# Side-chain changes in a nanobody against a TetR family regulator

The target was a TetR family transcriptional regulator from Alphaproteobacteria.

Target sequence: MGRPSFRYKIIESGMQTVHERGFAGTGLREITAAAGVAQGSFTNHFSSKEEFGVAILDHYFDRLREVIAATLQDQSRTPAARLYAYFDAITDLLEQSGWRFGCLAGNMSLEASETSERLRERLVEIFAEWTQPFADAVRETQAAGASSPDADPDEAGAALLEAWHGAMLRMKVDRSAAPLRRFRHIILPAIVGPAPA

Starting nanobody, numbered sequentially along the chain: EVQLVESGGGLVQTGGSLRLSCTASGSISRFLSMGWYRQVPGTQYELVAGIYFLLPPSYEDSVKGRFTISRDNAKNTLYLQMNSLKPEDTGMYYCAGRLSVDEPDSWGQGTQVTVSS

The predicted pose of the binder on its target:
Amino acid sequence: MGRPSFRYKIIESGMQTVHERGFAGTGLREITAAAGVAQGSFTNHFSSKEEFGVAILDHYFDRLREVIAATLQDQSRTPAARLYAYFDAITDLLEQSGWRFGCLAGNMSLEASETSERLRERLVEIFAEWTQPFADAVRETQAAGASSPDADPDEAGAALLEAWHGAMLRMKVDRSAAPLRRFRHIILPAIVGPAPA
Amino acid sequence: EVQLVESGGGLVQTGGSLRLSCTASGSISRFLSMGWYRQVPGTQYELVAGIYFLLPPSYEDSVKGRFTISRDNAKNTLYLQMNSLKPEDTGMYYCAGRLSVDEPDSWGQGTQVTVSS
């Protein structure tokens, strides 16, 4: 059995490099060099760059699930407060990094839809799972009377995540919080009501 | 409760290198963000380098290409490798981290870096 720490090192360093430079723009030599492992170590752990791509998406989304649990699934908050807490948590991280890089899964989805069926299929699964807690929280805001019951909460939840990724696309280009602030102050309240006091 | 302790500071000549370490009393993999901050006397703290749960590391412009932030989860240690040091890098360096958006930052006590001409 190979050393488990080398697989983790390749995933961690490779995920960082792909986040910075893109999936297509990152070579296997760069990945192994960043991890501090021999170049042959990659093939000991991954049969292809595509398998590596799935592994870093899974690793990234595991971390994202922790943020989701701490915000969107925090039952000590009202449903609207959960939604605001999620986006505020991510905004805080983006501010600390200087409004750069955005979402790894979002970035890879732009590259993968035409080049890797396996990555595309995994991203479909990831976005479906990712959307569900937003839809759940929207449904609860409607049931609580905090927002209009007219919108289908499944559609509204998906639209929130889509609009957020659009805001991050613009944030990266502008190197600015302004697109995220527009989401926070225009889009989010229109769907789920005003920010809690 | 996670405590952070810095080490590795000292006196070094211009062009030299230092490696700062920040050892945590618990797992550092749970921090949403960690970073190295510095304070030059009479100024506010400035973020020198940050490492994030969901994002690549960030660097203050004046240190980019010279400093590298990294972590070793097995040793519960955050590092700052400082190369090509300049007198302007002199200051007290602090390690800080945040476990969640609702909690205050954890801070170390600091380690002094002094870069002589």
């Amino acid at each position: 059995m190979g050393r488990p720490s080398f697989r983790y090192k390749i995933i961690e360093s490779g995920m960082q490099t792909v986040h910075e430079r893109g999936f297509a723009g990152t070579g296997l030599r760069e990945i192994t060099a960043a991890a501090g492992v021999a170049q042959g170590s990659f093939t000991n752990h991954f049969s292809s760059k595509e398998e590596f791509g799935v592994a870093i998406l899974d690793h990234y989304f595991d971390r994202l699930r922790e943020v989701i649990a701490a915000t969107l699934q925090d039952q000590s908050r009202t449903p609207a407060a959960r939604l605001y807490a999620y986006f505020d948590a991510i905004t805080d991280l983006l501010e600390q990094s200087g409004w750069r890089f955005g979402c790894l899964a979002g970035n890879m989805s732009l590259e993968a839809s035409e080049t890797s069926e396996r990555l595309r299929e995994r991203l479909v699964e990831i976005f479906a799972e990712w959307t569900q807690p937003f839809a759940d929280a929207v449904r609860e805001t409607q049931a609580a009377g905090a927002s209009s019951p007219d919108a289908d909460p499944d559609e509204a939840g998906a639209a929130l995540l889509e609009a957020w990724h659009g805001a991050m696309l613009r944030m990266k280009v502008d190197r600015s919080a302004a697109p995220l602030r527009r989401f926070r102050h225009i889009i989010l309240p229109a769907i789920v009501g005003p920010a809690p006091a | 409760e996670v405590q952070l302790v810095e080490s590795g500071g000292g006196l070094v000549q211009t062009g030299g290198s230092l490696r700062l370490s920040c050892t945590a009393s618990g797992s550092i993999s749970r921090f949403l963000s960690m970073g190295w901050y510095r304070q030059v006397p009479g100024t506010q703290y400035e973020l020198v380098a940050g490492i994030y749960f969901l994002l690549p590391p960030s660097y203050e412009d004046s240190v980019k290409g010279r400093f590298t932030i990294s972590r070793d989860n097995a040793k519960n240690t955050l590092y700052l490798q400082m190369n090509s040091l300049k007198p302007e890098d002199t200051g007290m360096y602090y390690c800080a981290g945040r476990l969640s958006v609702d909690e205050p930052d954890s801070w170390g006590q600091g380690t002094q870096v002094t870069v002589s001409s």

All structures and effects described here are computed predictions, and none rests on a binding measurement.

## Serine 33 to leucine, proline 57 to aspartate

Together, these nanobody changes were predicted to improve binding. In CDR1, Ser33 had hydrogen-bonded to target Gln96; leucine instead packed against both Gln96 and Leu93, plausibly covering more nonpolar surface. In CDR2, Asp57 only grazed target Gln16, where proline had packed. Nanobody Tyr37 and Leu47 also gained contacts with Gln96. The variant became the baseline.

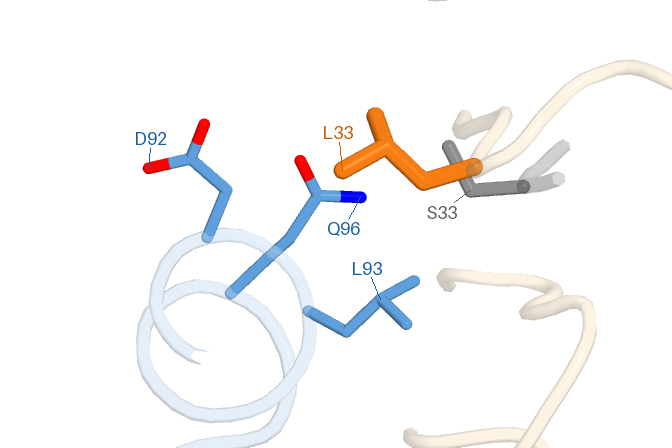
Serine 33 to leucine beside target Asp92, Leu93 and Gln96, with the old side chain gray, the new one orange and target residues blue. Here and below, any dashes link polar atoms that lie close in one sampled model; the text goes by what most predictions agree on, which may be fewer bonds.

## Phenylalanine 53 to asparagine, aspartate 102 to tryptophan

This pair was predicted to impair binding severely, and no reliable pose emerged. Phe53 in CDR2 had rested against target Arg63, Glu66 and Val67, while Asp102 in CDR3 had formed a salt bridge with target Arg77. Losing either the ring's broad surface or the charge pairing could have been responsible.

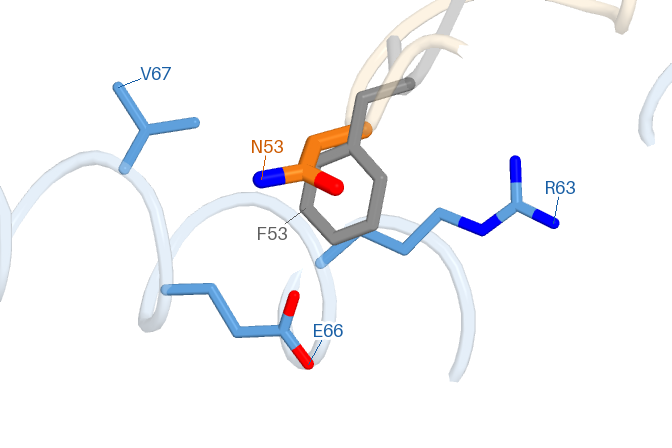
Phenylalanine 53 to asparagine near target Arg63, Glu66 and Val67.

## Leucine 32 to methionine, glycine 50 to lysine

Predicted binding was greatly impaired, and the nanobody could not be placed with confidence. Its Leu32 had packed against target Leu93, and Gly50 had just brushed target Gln96. A long, charged lysine may have crowded that spot, but the methionine's effect could not be separated.

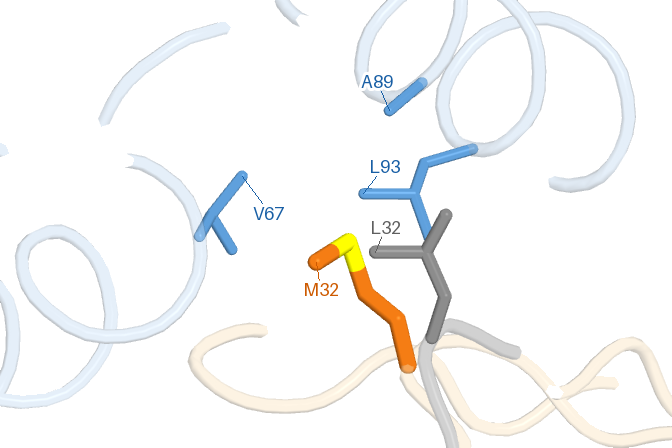
Leucine 32 to methionine, overlaid on the baseline pose, with target Val67, Ala89 and Leu93.

## Leucine 33 to tyrosine, leucine 54 to tyrosine, arginine 98 to tryptophan

The variant was predicted to impair binding sharply and had no dependable pose. Leu54 in CDR2 had nestled among target Tyr60, Arg63, Leu64, Val67 and Leu93, perhaps too snugly for a ring. The changes also removed the salt bridge from nanobody Arg98 to target Asp92 and enlarged the side chain facing target Leu93 and Gln96.

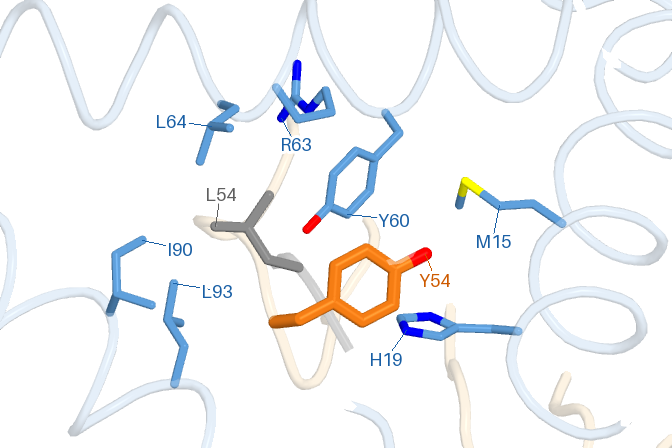
Leucine 54 to tyrosine among target residues including Tyr60, Arg63, Leu64 and Leu93.

## Leucine 33 to serine, serine 58 to threonine

These changes were predicted to impair binding. Nanobody Ser33 recovered its hydrogen bond to target Gln96 but gave up leucine's packing, and the Tyr37 and Leu47 contacts with Gln96 disappeared. Thr58 lay against target Ser97 as serine had, which pointed to position 33 as the likelier cause.

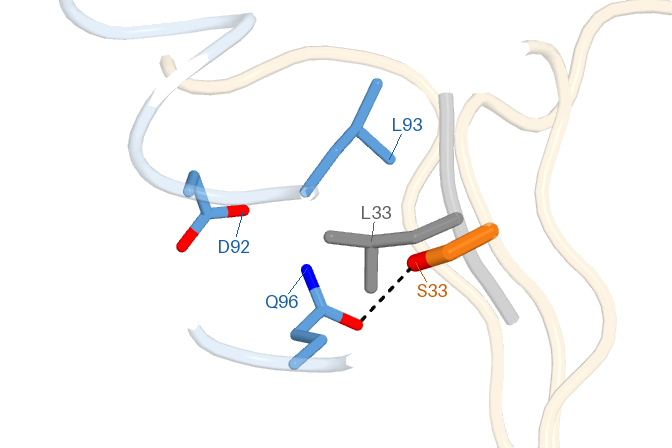
Leucine 33 to serine beside target Asp92, Leu93 and Gln96.

## Leucine 33 to tyrosine, phenylalanine 53 to tyrosine, aspartate 102 to glycine

The combination was predicted to impair binding. Both new tyrosines kept their predecessors' target contacts, whereas Gly102 lost the salt bridge to target Arg77. Nanobody Tyr37 and Leu47 also let go of target Gln96. These losses may have outweighed any relief from removing a negative charge near target Asp74.

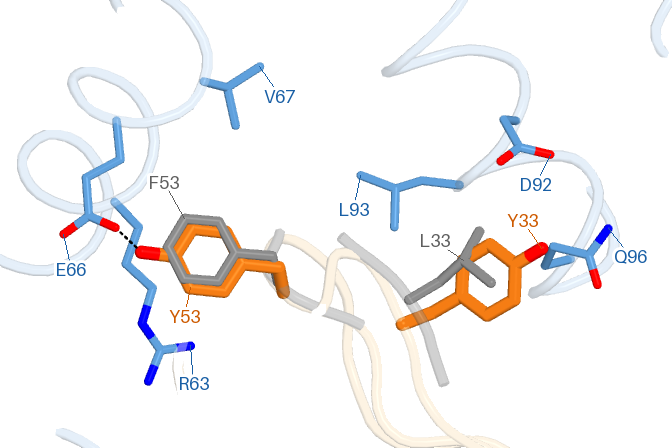
Phenylalanine 53 to tyrosine and leucine 33 to tyrosine, with target Arg63, Glu66, Leu93 and Gln96.

## Tyrosine 52 to asparagine, leucine 99 to glutamate

An improvement in binding was predicted. Tyr52 in CDR2 had packed against target Leu93, Gln96 and Ser97 and hydrogen-bonded to the backbone of the latter two. The smaller asparagine still touched Leu93 and bonded to its backbone and to Gln96, an amide being able both to donate and to accept hydrogen bonds.

Nanobody Met34 and Ser58 gained hydrogen bonds to Gln96 while Tyr37 lost its own, suggesting a resettled interface. Position 99 in CDR3 made no lasting contact before or after. Both changes entered the baseline.

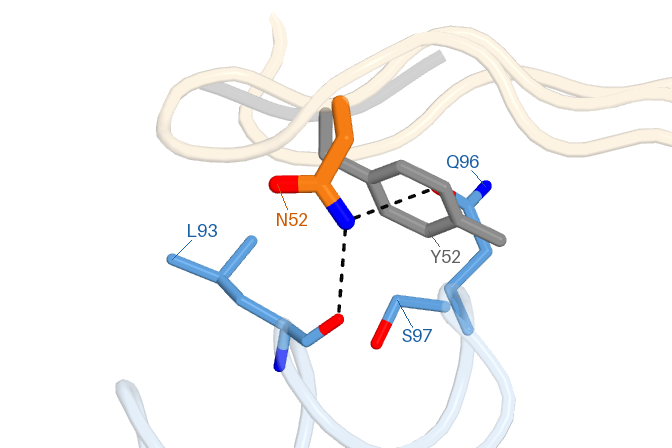
Tyrosine 52 to asparagine beside target Leu93, Gln96 and Ser97.

## Leucine 33 to valine, proline 56 to tyrosine

This variant was predicted to impair binding heavily, leaving its pose uncertain. Pro56 in CDR2 had fitted against target Gln16, His19, Glu20 and Phe101. Tyrosine is bulkier and lacks proline's backbone constraint, while the shorter Val33 may have reached target Leu93 and Gln96 less well.

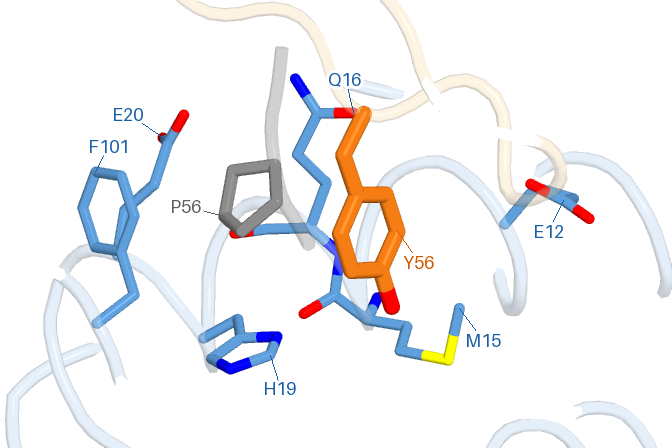
Proline 56 to tyrosine, overlaid on the baseline pose, with target Gln16, His19, Glu20 and Phe101.

## Proline 56 to serine, aspartate 102 to tyrosine

Binding was again predicted to be severely impaired, without a trustworthy pose. Serine is small, so the nanobody may have needed proline's shape and rigidity against target His19 and Phe101. However, Tyr102 also removed the charge that had paired with target Arg77.

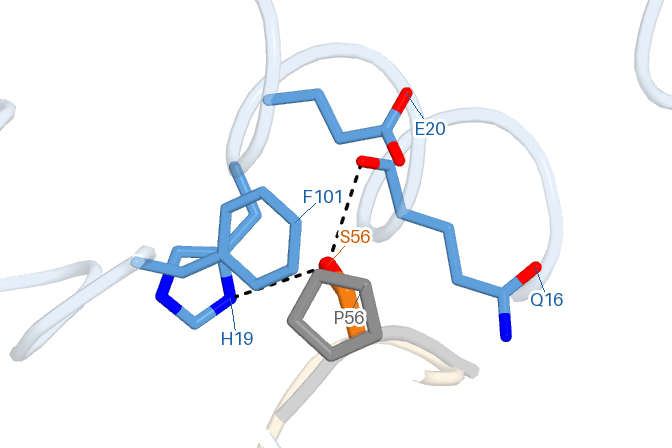
Proline 56 to serine near target Gln16, His19, Glu20 and Phe101.

## Asparagine 52 to tyrosine, leucine 55 to proline, aspartate 57 to proline

These CDR2 changes were predicted to impair binding greatly, and no convincing complex formed. Tyr52 and Pro57 had both been accommodated in the starting nanobody, so suspicion fell on Pro55. It replaced a leucine lying against target Leu93, Leu94 and Ser97, and three consecutive prolines may have distorted the loop.

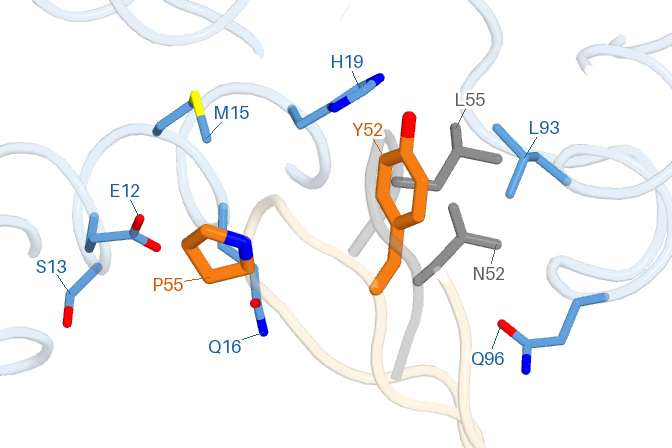
Leucine 55 to proline and asparagine 52 to tyrosine, overlaid on the baseline pose, with target residues including His19, Leu93 and Gln96.

## Glycine 50 to lysine, leucine 55 to phenylalanine

The pair was predicted to impair binding. Lys50 hydrogen-bonded to target Gln96, and Phe55 reached target Ile90 and Gly102 while keeping Leu93 and Leu94. Yet nanobody Met34, Asn52 and Ser58 all lost their hydrogen bonds to Gln96. The larger side chains seemed to gain contacts at their neighbors' expense.

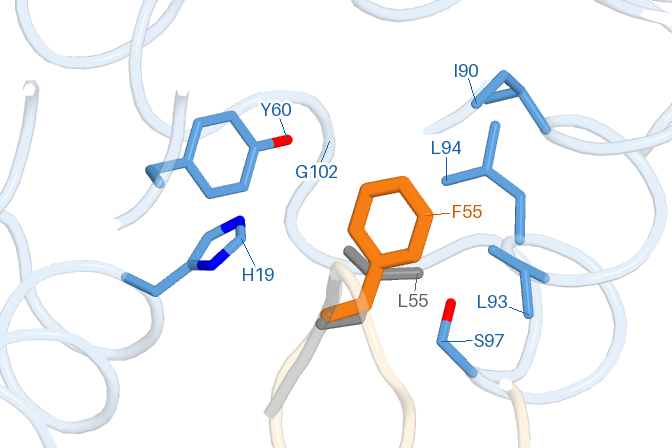
Leucine 55 to phenylalanine among target residues including Ile90, Leu93, Leu94 and Gly102.

## Phenylalanine 53 to leucine, aspartate 57 to leucine

Predicted binding was essentially unchanged, and the baseline was kept. Nanobody Leu53 retained the backbone hydrogen bond to target Arg63 and the packing against Arg63 and Glu66, though not Val67. Leu57 touched target Gln16 as aspartate had. Neither an aromatic ring at 53 nor a charge at 57 appeared essential.

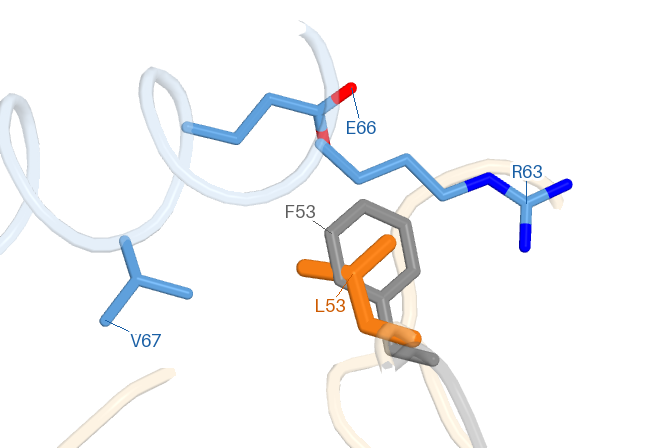
Phenylalanine 53 to leucine beside target Arg63, Glu66 and Val67.

## Phenylalanine 53 to arginine, leucine 55 to lysine

These changes were predicted to impair binding drastically, with no credible pose. Arg53 would have brought positive charge near target Arg63, albeit also near Glu66. Lys55 would have set a charge against target Leu93 and Leu94, where shedding its surrounding water was probably costly.

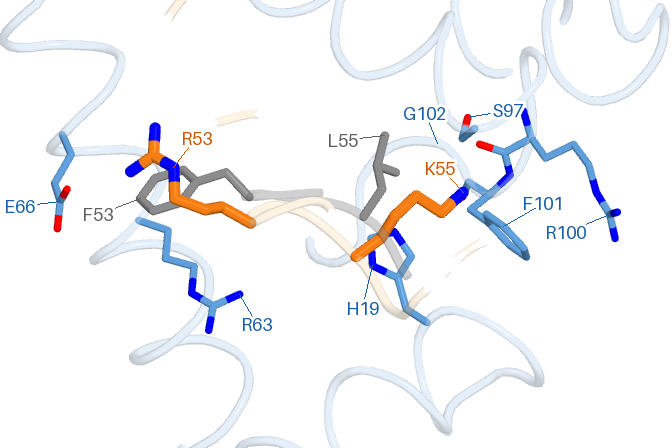
Leucine 55 to lysine and phenylalanine 53 to arginine, overlaid on the baseline pose, with target residues including Arg63, Glu66, Ser97 and Phe101.

## Leucine 54 to asparagine, valine 101 to tryptophan

The prediction was a large impairment of binding, and the pose was unresolved. Nanobody Asn54 offered a polar amide where leucine had packed against target Tyr60, Arg63, Leu64 and Leu93. In CDR3, tryptophan may have been too large for valine's place against target Ala70, Thr71 and Ala89.

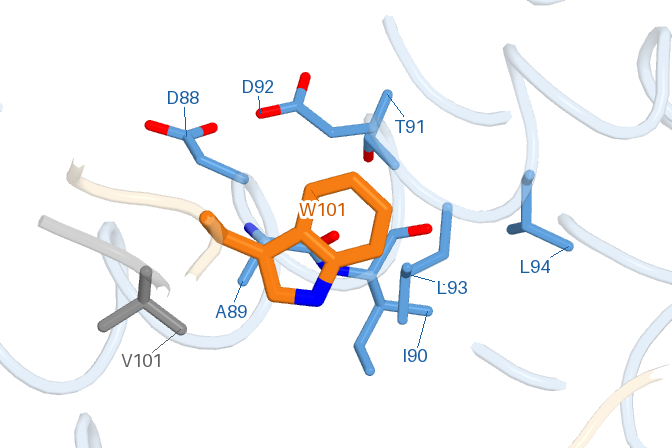
Valine 101 to tryptophan, overlaid on the baseline pose, with target residues including Ala89, Asp92 and Leu93.

## Arginine 30 to asparagine, leucine 33 to tyrosine, phenylalanine 53 to tyrosine

This variant was predicted to improve binding and became the baseline. Asn30 in CDR1 gave up arginine's salt bridge to target Glu66, but Tyr53 now hydrogen-bonded to that glutamate, as phenylalanine's side chain could not. Tyr33 extended leucine's packing to target Asp92, and nanobody Ser58 switched its hydrogen bond from target Gln96 to Ser97.

The same tyrosines had fared worse alongside Gly102, before Asn52 was introduced, so their value probably depended on context.

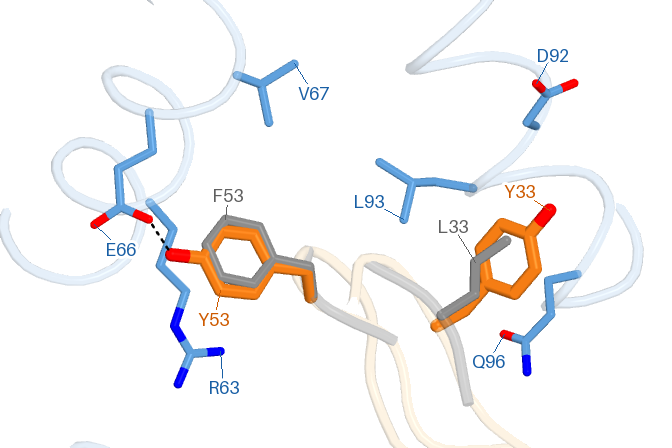
Phenylalanine 53 to tyrosine and leucine 33 to tyrosine, with target Arg63, Glu66, Asp92, Leu93 and Gln96.

## What the target wants from a binder

The best design carried Asn30, Tyr33, Asn52, Tyr53, Asp57 and Glu99. Its modelled interface was confident, and it was predicted to improve binding greatly over the starting nanobody.

Final sequence: EVQLVESGGGLVQTGGSLRLSCTASGSISNFLYMGWYRQVPGTQYELVAGINYLLPDSYEDSVKGRFTISRDNAKNTLYLQMNSLKPEDTGMYYCAGRESVDEPDSWGQGTQVTVSS

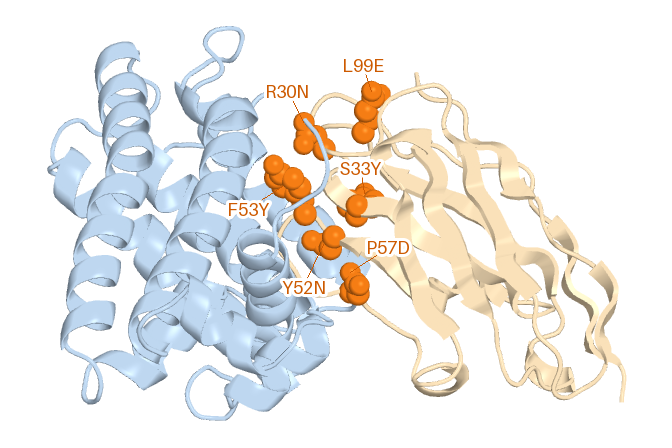
The final complex, with the target pale blue, the nanobody pale orange and side chains that differ from the start as orange spheres.

The predictions favored a compact, nonpolar CDR2 tip: Leu54 against target Tyr60 and Leu64, Leu55 against target Leu94, and Pro56 against target His19 and Phe101. Around target Leu93 and Gln96, they favored leucine or tyrosine at nanobody position 33 and a small amide at 52. Position 53 accepted phenylalanine or leucine, with tyrosine adding a hydrogen bond to target Glu66, while 57 seemed permissive. In CDR3, the favored designs kept Arg98 paired with target Asp92, Asp102 with target Arg77, and a small valine at 101.

Although every change came with others, the predictions argued against adding bulk or polarity at nanobody positions 54 to 56, placing lysine at 50, or giving up the CDR3 salt bridges.